The target was the regulatory protein RecX from Francisella, or possibly one domain of it.

Target sequence: MSLSKEKNYLLYLLAKQDYSRKQLFDKLTARENISNDEIVTLLDEFEKHKWLSDDRFARVFIISEISKYRGKRRIVNTAVYQKAVNYLLYNGFNFDEINFAISGEI

The starting design was a 69-residue minibinder: MSEAERVFSRLMDAAERAQDDVSPENLDAAERLLEKYRRELAQAGQPDSAKARRRIRIVKQLIELLKAQ

In silico complex, binder last:
């Protein structure tokens, strides 16, 4: 069974912006034409080629959230970080991964 | 919006058309726009940004996969 259309779809998405592995997994299951095992294999290939990177996604997301407050005379506080952490947890990250991403950017 | 970003938007439109209808004409249009994007980045003084390099690498891979079909 060919996965060519699925590969093209993911490359198109990833050219436009970063996505997490979980986001892409959910998009592919929503299409209902590819098994979970095939999705895992495809996403593993994409990670191997560095087209997909959860670490990059988390860093870009955190920087973007912090940037929203720099020009508004706001202090980045616990609530801003908690919101970003909760979003990353929902998207398949664990605390160790999130903490590593935060320490690399702050 | 910068001219490079406008060209990138057109590039992605052309890539979508080539996905929908794989033909030499559509592939050539996407390749010409990819080359134009590279030139616009150089003219803007930002040819080596990590974002631009990633975009170029991924779009080239997409075009290569379409050609193999």
């Amino acid at each position: 069974m060919s996965l060519s259309k699925e590969k093209n779809y993911l490359l198109y998405l990833l050219a436009k912006q970063d996505y997490s592995r979980k986001q892409l997994f959910d998009k592919l299951t929503a299409r209902e034409n590819i098994s979970n095992d095939e999705i895992v294999t495809l996403l593993d290939e994409f990670e191997k080629h560095k087209w997909l990177s959860d670490d990059r996604f988390a860093r870009v997301f955190i920087i973007s959230e912090i940037s929203k407050y720099r020009g508004k005379r706001r202090i980045v506080n616990t609530a801003v970080y908690q919101k970003a952490v909760n979003y990353l947890l929902y998207n398949g990250f664990n605390f160790d991964e999130i903490n590593f991403a935060i320490s690399g950017e702050i | 919006m910068s001219e490079a970003e406008r060209v990138f938007s057109r590039l992605m439109d052309a890539a979508e058309r080539a996905q929908d209808d794989v033909s030499p004409e559509n592939l050539d249009a996407a390749e010409r726009l990819l080359e134009k994007y590279r030139r616009e980045l150089a003219q803007a003084g930002q040819p080596d940004s990590a974002k631009a390099r990633r975009r170029i690498r991924i779009v080239k891979q997409l075009i290569e996969l379409l050609k193999a079909q």

The site lay along a target helix bearing Asn8, Leu11, Tyr12, Leu14, Ala15 and Lys16, with Asp18 and Trp51 in nearby loops and Arg56 in another helix. The binder faced it with Met12 and Gln19 from helix 1, and Arg54, Ile58, Gln61, Leu62 and Leu65 from helix 3. Every structure and binding outcome here was computed, and nothing was measured. Each trial mutated the incumbent, the best binder up to that point, and was compared with it.

Trial 1 was Q19H, in helix 1, where the glutamine lay against target Asn8 and hydrogen-bonded to its backbone. Predicted affinity fell sharply, and the binder could not be placed reliably. The short, rigid histidine ring may have fitted poorly where a flexible chain had reached the target.

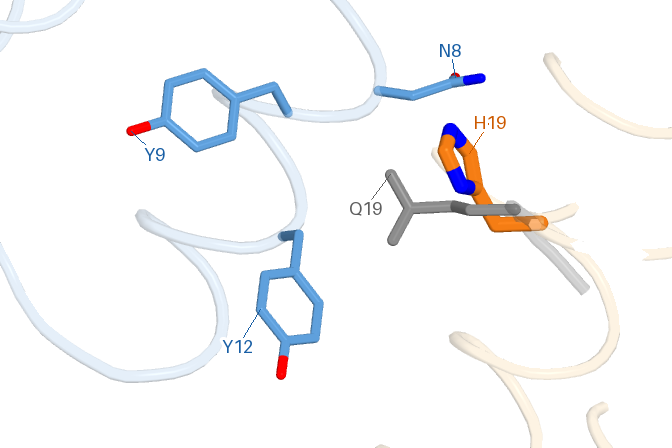
Q19H near target Asn8, Tyr9 and Tyr12, with the old side chain in gray, the new one in orange and target residues in blue. The close-ups each come from a single predicted structure, whose polar contacts are dashed; the text counts only contacts that most of the models share.

Trial 2 made L62T in helix 3, replacing a leucine nestled among target Asn8, Leu11 and Tyr12. This was predicted to impair binding severely, leaving no dependable model of the complex. Threonine is shorter, more polar and less suited to a helix, and probably could not fill this largely hydrophobic spot.

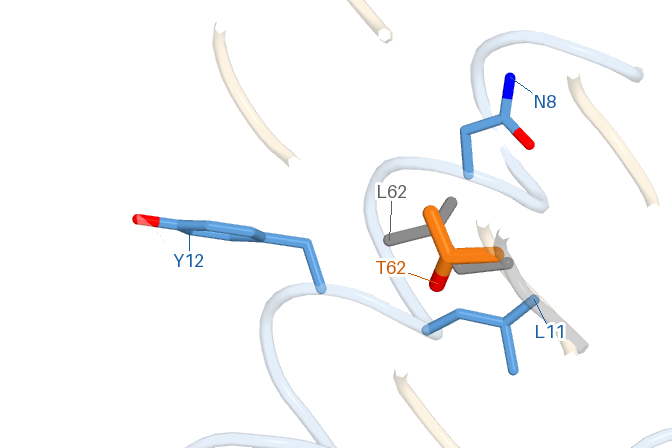
L62T overlaid on the incumbent's pose, with target Asn8, Leu11 and Tyr12.

Trial 3 combined V59E/Q61W in helix 3. Val59 only grazed target Ala15, while Gln61 rested on target Leu11 and Trp51. Predicted binding was greatly reduced, and the binder's position became uncertain. Either a charge near the hydrophobic patch or crowding by the indole could have been responsible.

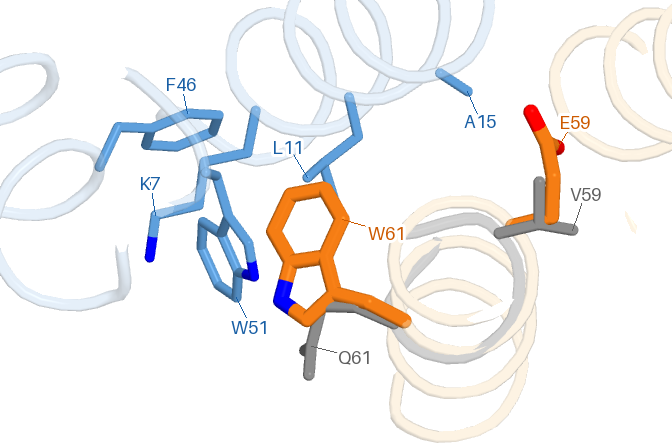
V59E/Q61W overlaid on the incumbent's pose, with target Lys7, Leu11, Ala15, Phe46 and Trp51.

Trial 4 introduced R54Y/L65N, both in helix 3. Arg54 hydrogen-bonded to the backbone of target Leu14 and Trp51, formed a salt bridge with Asp18 and lay against the like-charged Arg56. Leu65 touched target Leu11. Predicted affinity rose, and the variant became the incumbent. Tyr54 leaned on target Trp51 and bonded to its backbone, while Asn65 hydrogen-bonded to target Asn8. Binder Phe8 and Glu16 gained contact with target Ala15 and Tyr12 respectively, though binder Ile58 left target Leu14. Pairing two amides or relieving charge repulsion may have helped, but the mutations were not tested separately.

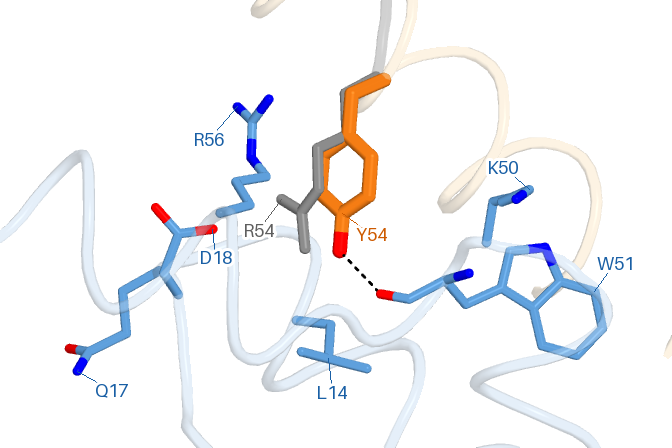
R54Y with target Leu14, Gln17, Asp18, Lys50, Trp51 and Arg56.

Trial 5, Y54H/L62S, replaced the tyrosine beside target Trp51 and the leucine that met target Asn8, Leu11 and Tyr12. A steep fall in predicted affinity followed, with no trustworthy placement. Serine probably left a polar gap at position 62, as threonine may have done, although the histidine could have contributed.

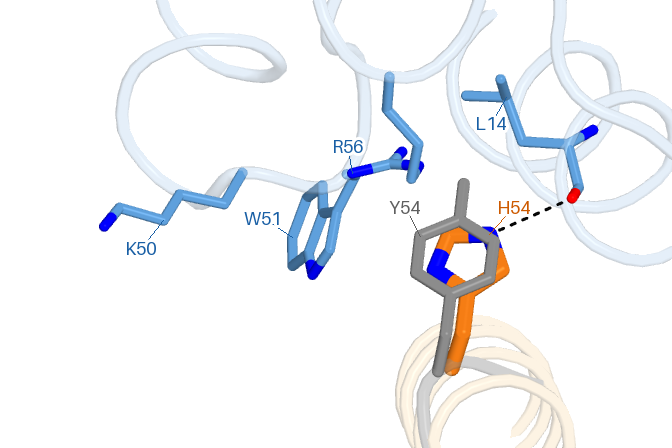
Y54H with target Leu14, Lys50, Trp51 and Arg56.

Trial 6 was R55L/R57S, in helix 3. Arg55 brushed target Ala15, and Arg57 hydrogen-bonded to the backbone of target His49 and Lys50. Predicted binding was essentially unchanged, so the incumbent stayed. Leu55 settled against target Ala15 and Ser57 bonded to target Trp51. Binder Tyr54 traded Trp51 for a hydrogen bond to target Asp18, Ile58 regained target Leu14, and Leu62 lost target Tyr12. The gains and losses apparently cancelled.

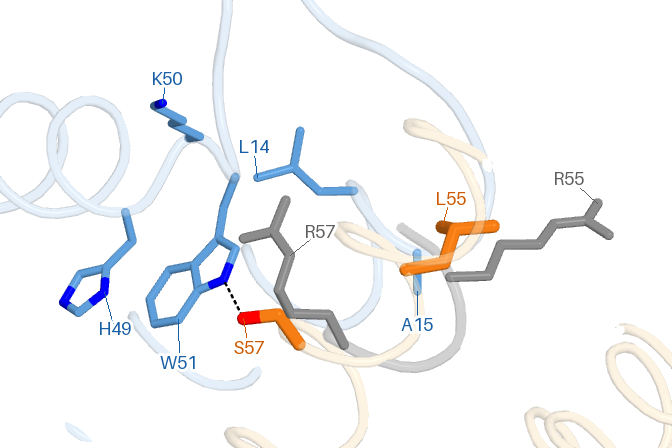
R55L/R57S with target Leu14, Ala15, His49, Lys50 and Trp51.

Trial 7 made Y54F/Q61I/L62R along helix 3. Tyr54 and Gln61 both touched target Trp51, Gln61 and Leu62 shared target Leu11, and Leu62 also met target Asn8 and Tyr12. The set was predicted to impair binding heavily and gave no credible complex. Burying a charge at position 62 was a plausible cause, though the lost tyrosine hydroxyl and the branched isoleucine could also have mattered.

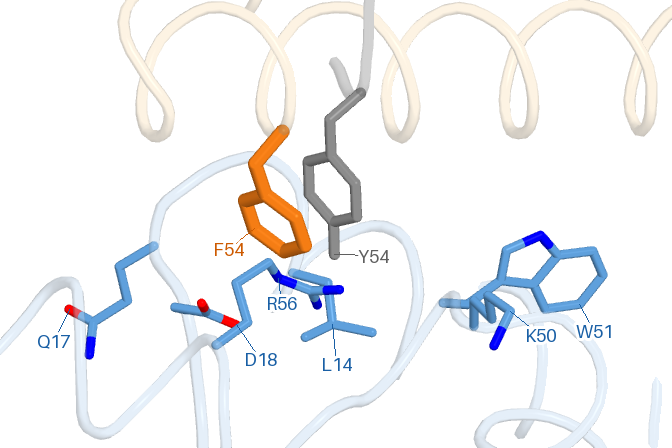
Y54F with target Leu14, Gln17, Asp18, Lys50, Trp51 and Arg56.

Trial 8 was M12W/K51Y/L62H. In helix 1, Met12 lay across target Tyr12, Ala15 and Lys16. In helix 3, Lys51 skimmed target Arg56 and Leu62 sat by target Asn8, Leu11 and Tyr12. Predicted affinity fell a long way, and the binding mode was unresolved. Rigid rings may have fitted badly where methionine and leucine had followed the surface, but no single mutation could be blamed.

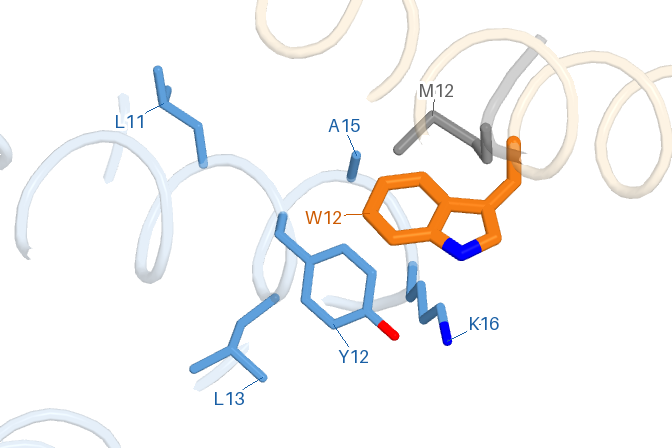
M12W with target Leu11, Tyr12, Leu13, Ala15 and Lys16.

Trial 9, L62A/N65A, trimmed the leucine beside target Asn8, Leu11 and Tyr12 and the asparagine bonded to Asn8. Predicted binding was much reduced, without a reliable structure for the pair. Alanine suits a helix, so lost packing and hydrogen bonding seemed likelier causes than a weakened fold.

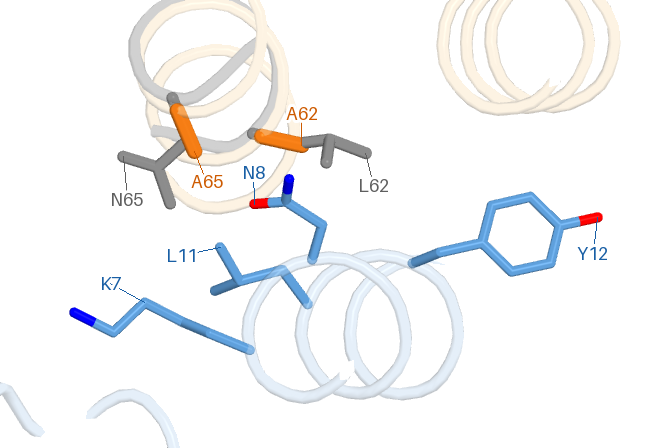
L62A/N65A overlaid on the incumbent's pose, with target Lys7, Asn8, Leu11 and Tyr12.

Trial 10 paired R55K/Q69M. Arg55 made glancing contact with target Ala15, as did the terminal Gln69 with target Ser4 and Asn8. Predicted affinity held about level, and neither mutation was kept. Lys55 still only brushed Ala15 and Met69 only Asn8, so both probably remained too peripheral to matter.

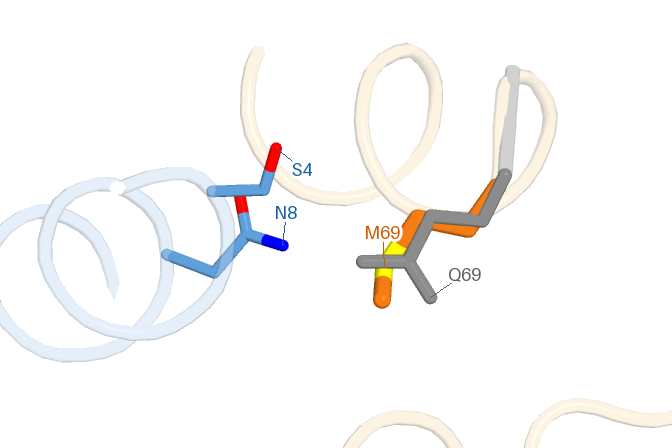
Q69M with target Ser4 and Asn8.

Trial 11 made Q19M in helix 1. In this incumbent, the glutamine had only faint contact with target Asn8, Tyr9 and Tyr12. Predicted binding was improved, and the mutation was carried forward. Met19 fitted against Asn8 and Tyr12, and binder Glu16 gained a hydrogen bond to that tyrosine. A flexible, nonpolar chain probably conformed to the aromatic surface better than glutamine or the histidine tried earlier.

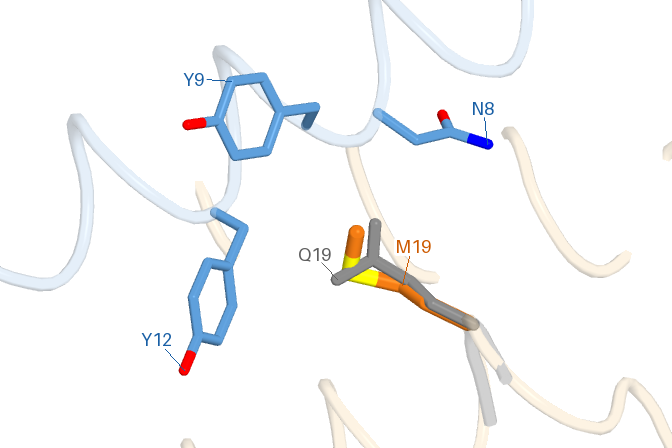
Q19M with target Asn8, Tyr9 and Tyr12.

Trial 12 combined E16S/Y54R/R57A. Glu16 touched and hydrogen-bonded to target Tyr12. Tyr54 lay against target Trp51 and Arg56, bonding to the backbone of the former and also to the latter, while Arg57 bonded to the backbone of target His49 and Lys50. Predicted affinity rose, making this the incumbent. Ser16 still touched Tyr12, the restored Arg54 lay along Arg56 despite their like charges, and Ala57 had no consistent partner. Binder Arg55 gained a hydrogen bond to the backbone of target Ala15, and Ile58 regained target Leu14. Better seating of helix 3 may have outweighed the lost bonds, though no mutation could be credited alone.

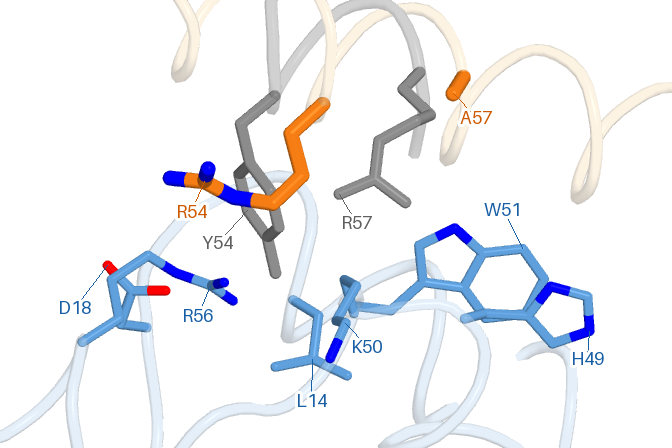
Y54R/R57A with target Leu14, Asp18, His49, Lys50, Trp51 and Arg56.

Trial 13 was Q61M/L66F, in helix 3. Gln61 rested on target Leu11 and Trp51, and Leu66 grazed target Asn8. The pair was predicted to impair binding and was dropped. Both new residues kept the same partners, and binder Arg54 added contact with Trp51, so the contacts did not explain the loss.

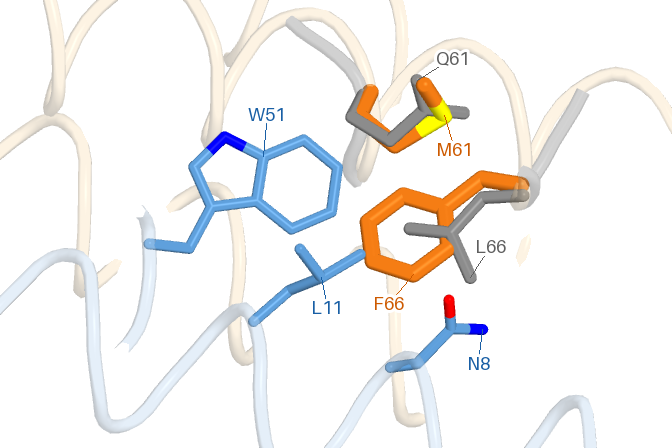
Q61M/L66F with target Asn8, Leu11 and Trp51.

Trial 14 made S16D in helix 1, where the serine touched target Tyr12. Predicted binding was about the same, and serine was retained. Aspartate made the same contact, suggesting that this position tolerated a small polar residue with or without a negative charge.

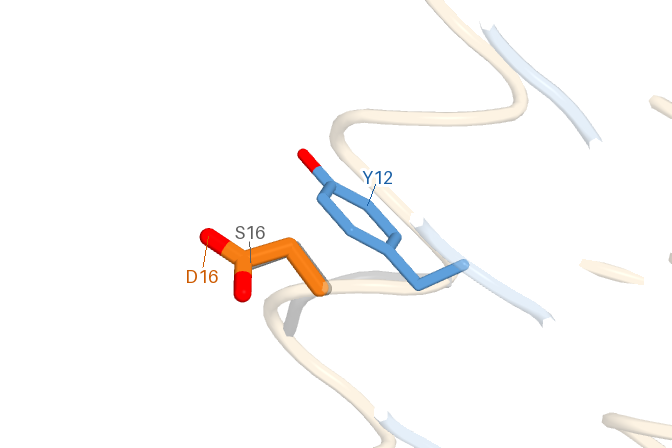
S16D with target Tyr12.

Trial 15, Q61K/L62V, changed the glutamine against target Leu11 and Trp51 and the leucine against target Asn8, Leu11 and Tyr12. Predicted affinity fell markedly, and the binder shifted on the target. Lys61 kept both partners, but Val62 reached only Leu11. Hydrophobicity without leucine's reach was probably insufficient, although the lysine may have shared the blame.

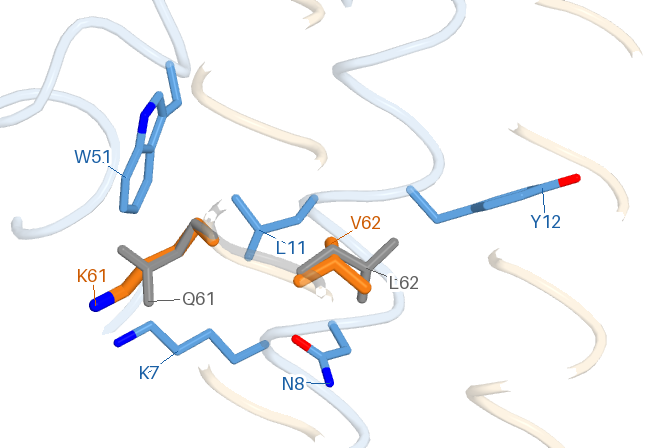
Q61K/L62V with target Lys7, Asn8, Leu11, Tyr12 and Trp51.

Trial 16 was R54W, replacing the arginine that lay along target Arg56. Predicted binding was reduced. Trp54 touched target Trp51 and Arg56 and hydrogen-bonded to the backbone of Leu14, but binder Arg55 lost its bond to the backbone of target Ala15. The bulky ring may have disturbed the seating of helix 3.

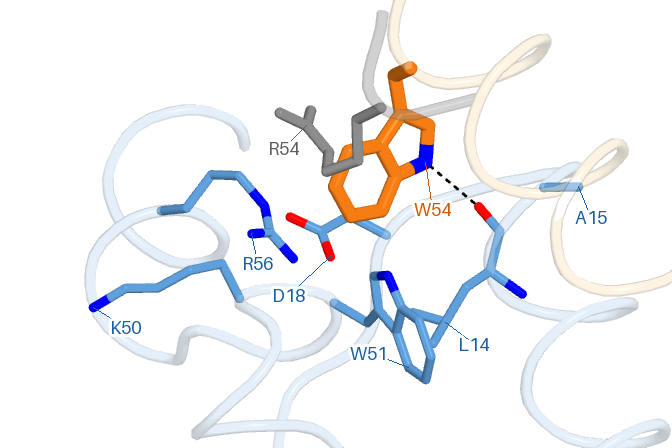
R54W with target Leu14, Ala15, Asp18, Lys50, Trp51 and Arg56.

Trial 17 made R54T at the same arginine beside target Arg56. This too was predicted to impair binding. Threonine scarcely reached Arg56, and the bond from binder Arg55 to target Ala15 again disappeared. Removing the like charge apparently did not make up for losing the long side chain.

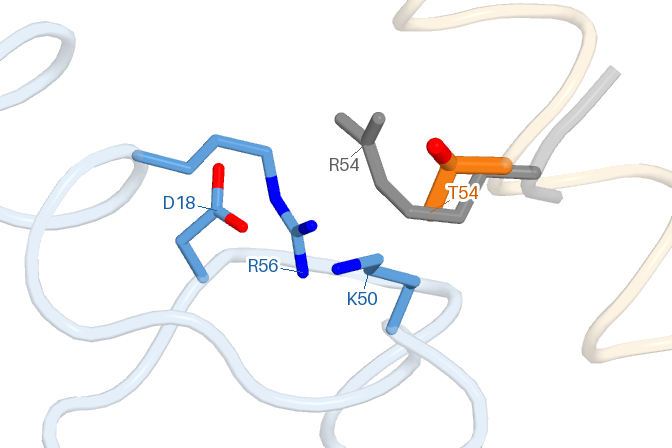
R54T with target Asp18, Lys50 and Arg56.

Trial 18 was R54E/Q61E, altering the arginine next to target Arg56 and the glutamine over target Leu11 and Trp51. Predicted affinity fell, and the incumbent stayed. Glu54 formed a salt bridge with target Arg56, and Glu61 formed one with target Lys7 while keeping its earlier partners. Binder Arg55 once more lost its bond to target Ala15. The salt bridges, probably exposed to water, may have been worth less than the arrangement they displaced.

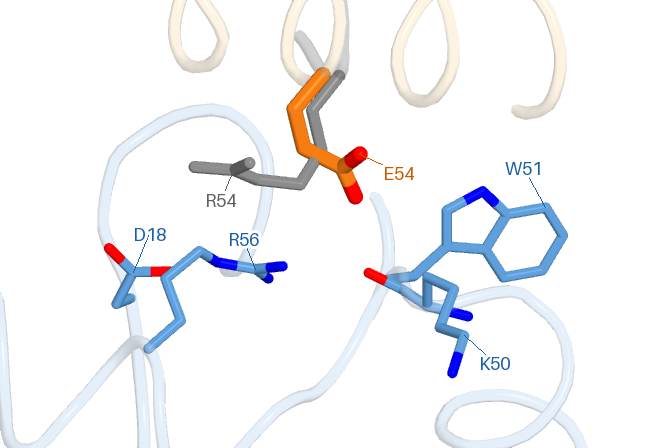
R54E with target Asp18, Lys50, Trp51 and Arg56.

The best design overall came from trial 12 and carried E16S/Q19M/R57A/L65N, with position 54 back at its original arginine. Its interface was modelled with confidence, and its predicted binding was greatly improved over the start.

Final sequence: MSEAERVFSRLMDAASRAMDDVSPENLDAAERLLEKYRRELAQAGQPDSAKARRRIAIVKQLIENLKAQ

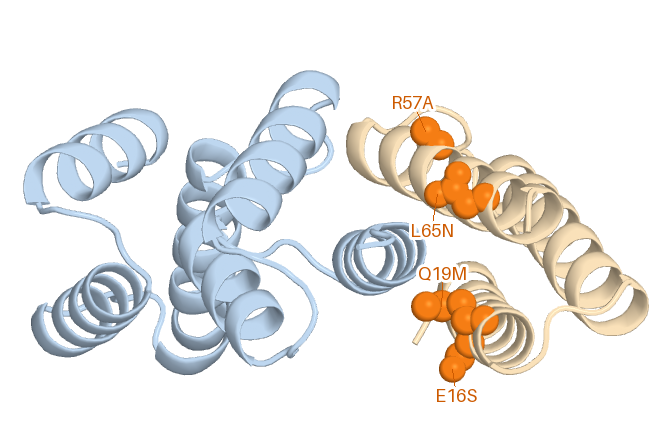
The final complex, with the target in pale blue, the binder in pale orange and the side chains that differ from the start as orange spheres.

The predictions favored a binder that covered target Leu11, Tyr12, Leu14 and Ala15 with well-fitted nonpolar side chains. On helix 3, Ile58 spanned target Leu11, Leu14, Ala15 and Trp51, while Leu62 filled the space among Asn8, Leu11 and Tyr12. Every variant lacking Leu62 had far lower predicted affinity, although only threonine was tested alone. On helix 1, binder Phe8 and Met12 covered target Ala15, and Met12 also met Tyr12 and Lys16. Position 19 favored flexible, nonpolar methionine against target Asn8 and Tyr12, whereas position 16 accepted serine or aspartate.

Around that core, the favored design had Asn65 bonded to target Asn8, Gln61 over target Leu11 and Trp51, and Arg54 along target Arg56, with binder Arg55 bonded to the backbone of target Ala15. Gln61 was only ever replaced alongside other mutations, but none of those variants improved predicted binding. The predictions argued against histidine at 19, against shorter, polar or charged residues at 62 and, in the final background, against tryptophan or threonine at 54. They also gave no support to adding salt bridges at 54 and 61 together merely because opposite charges lay nearby.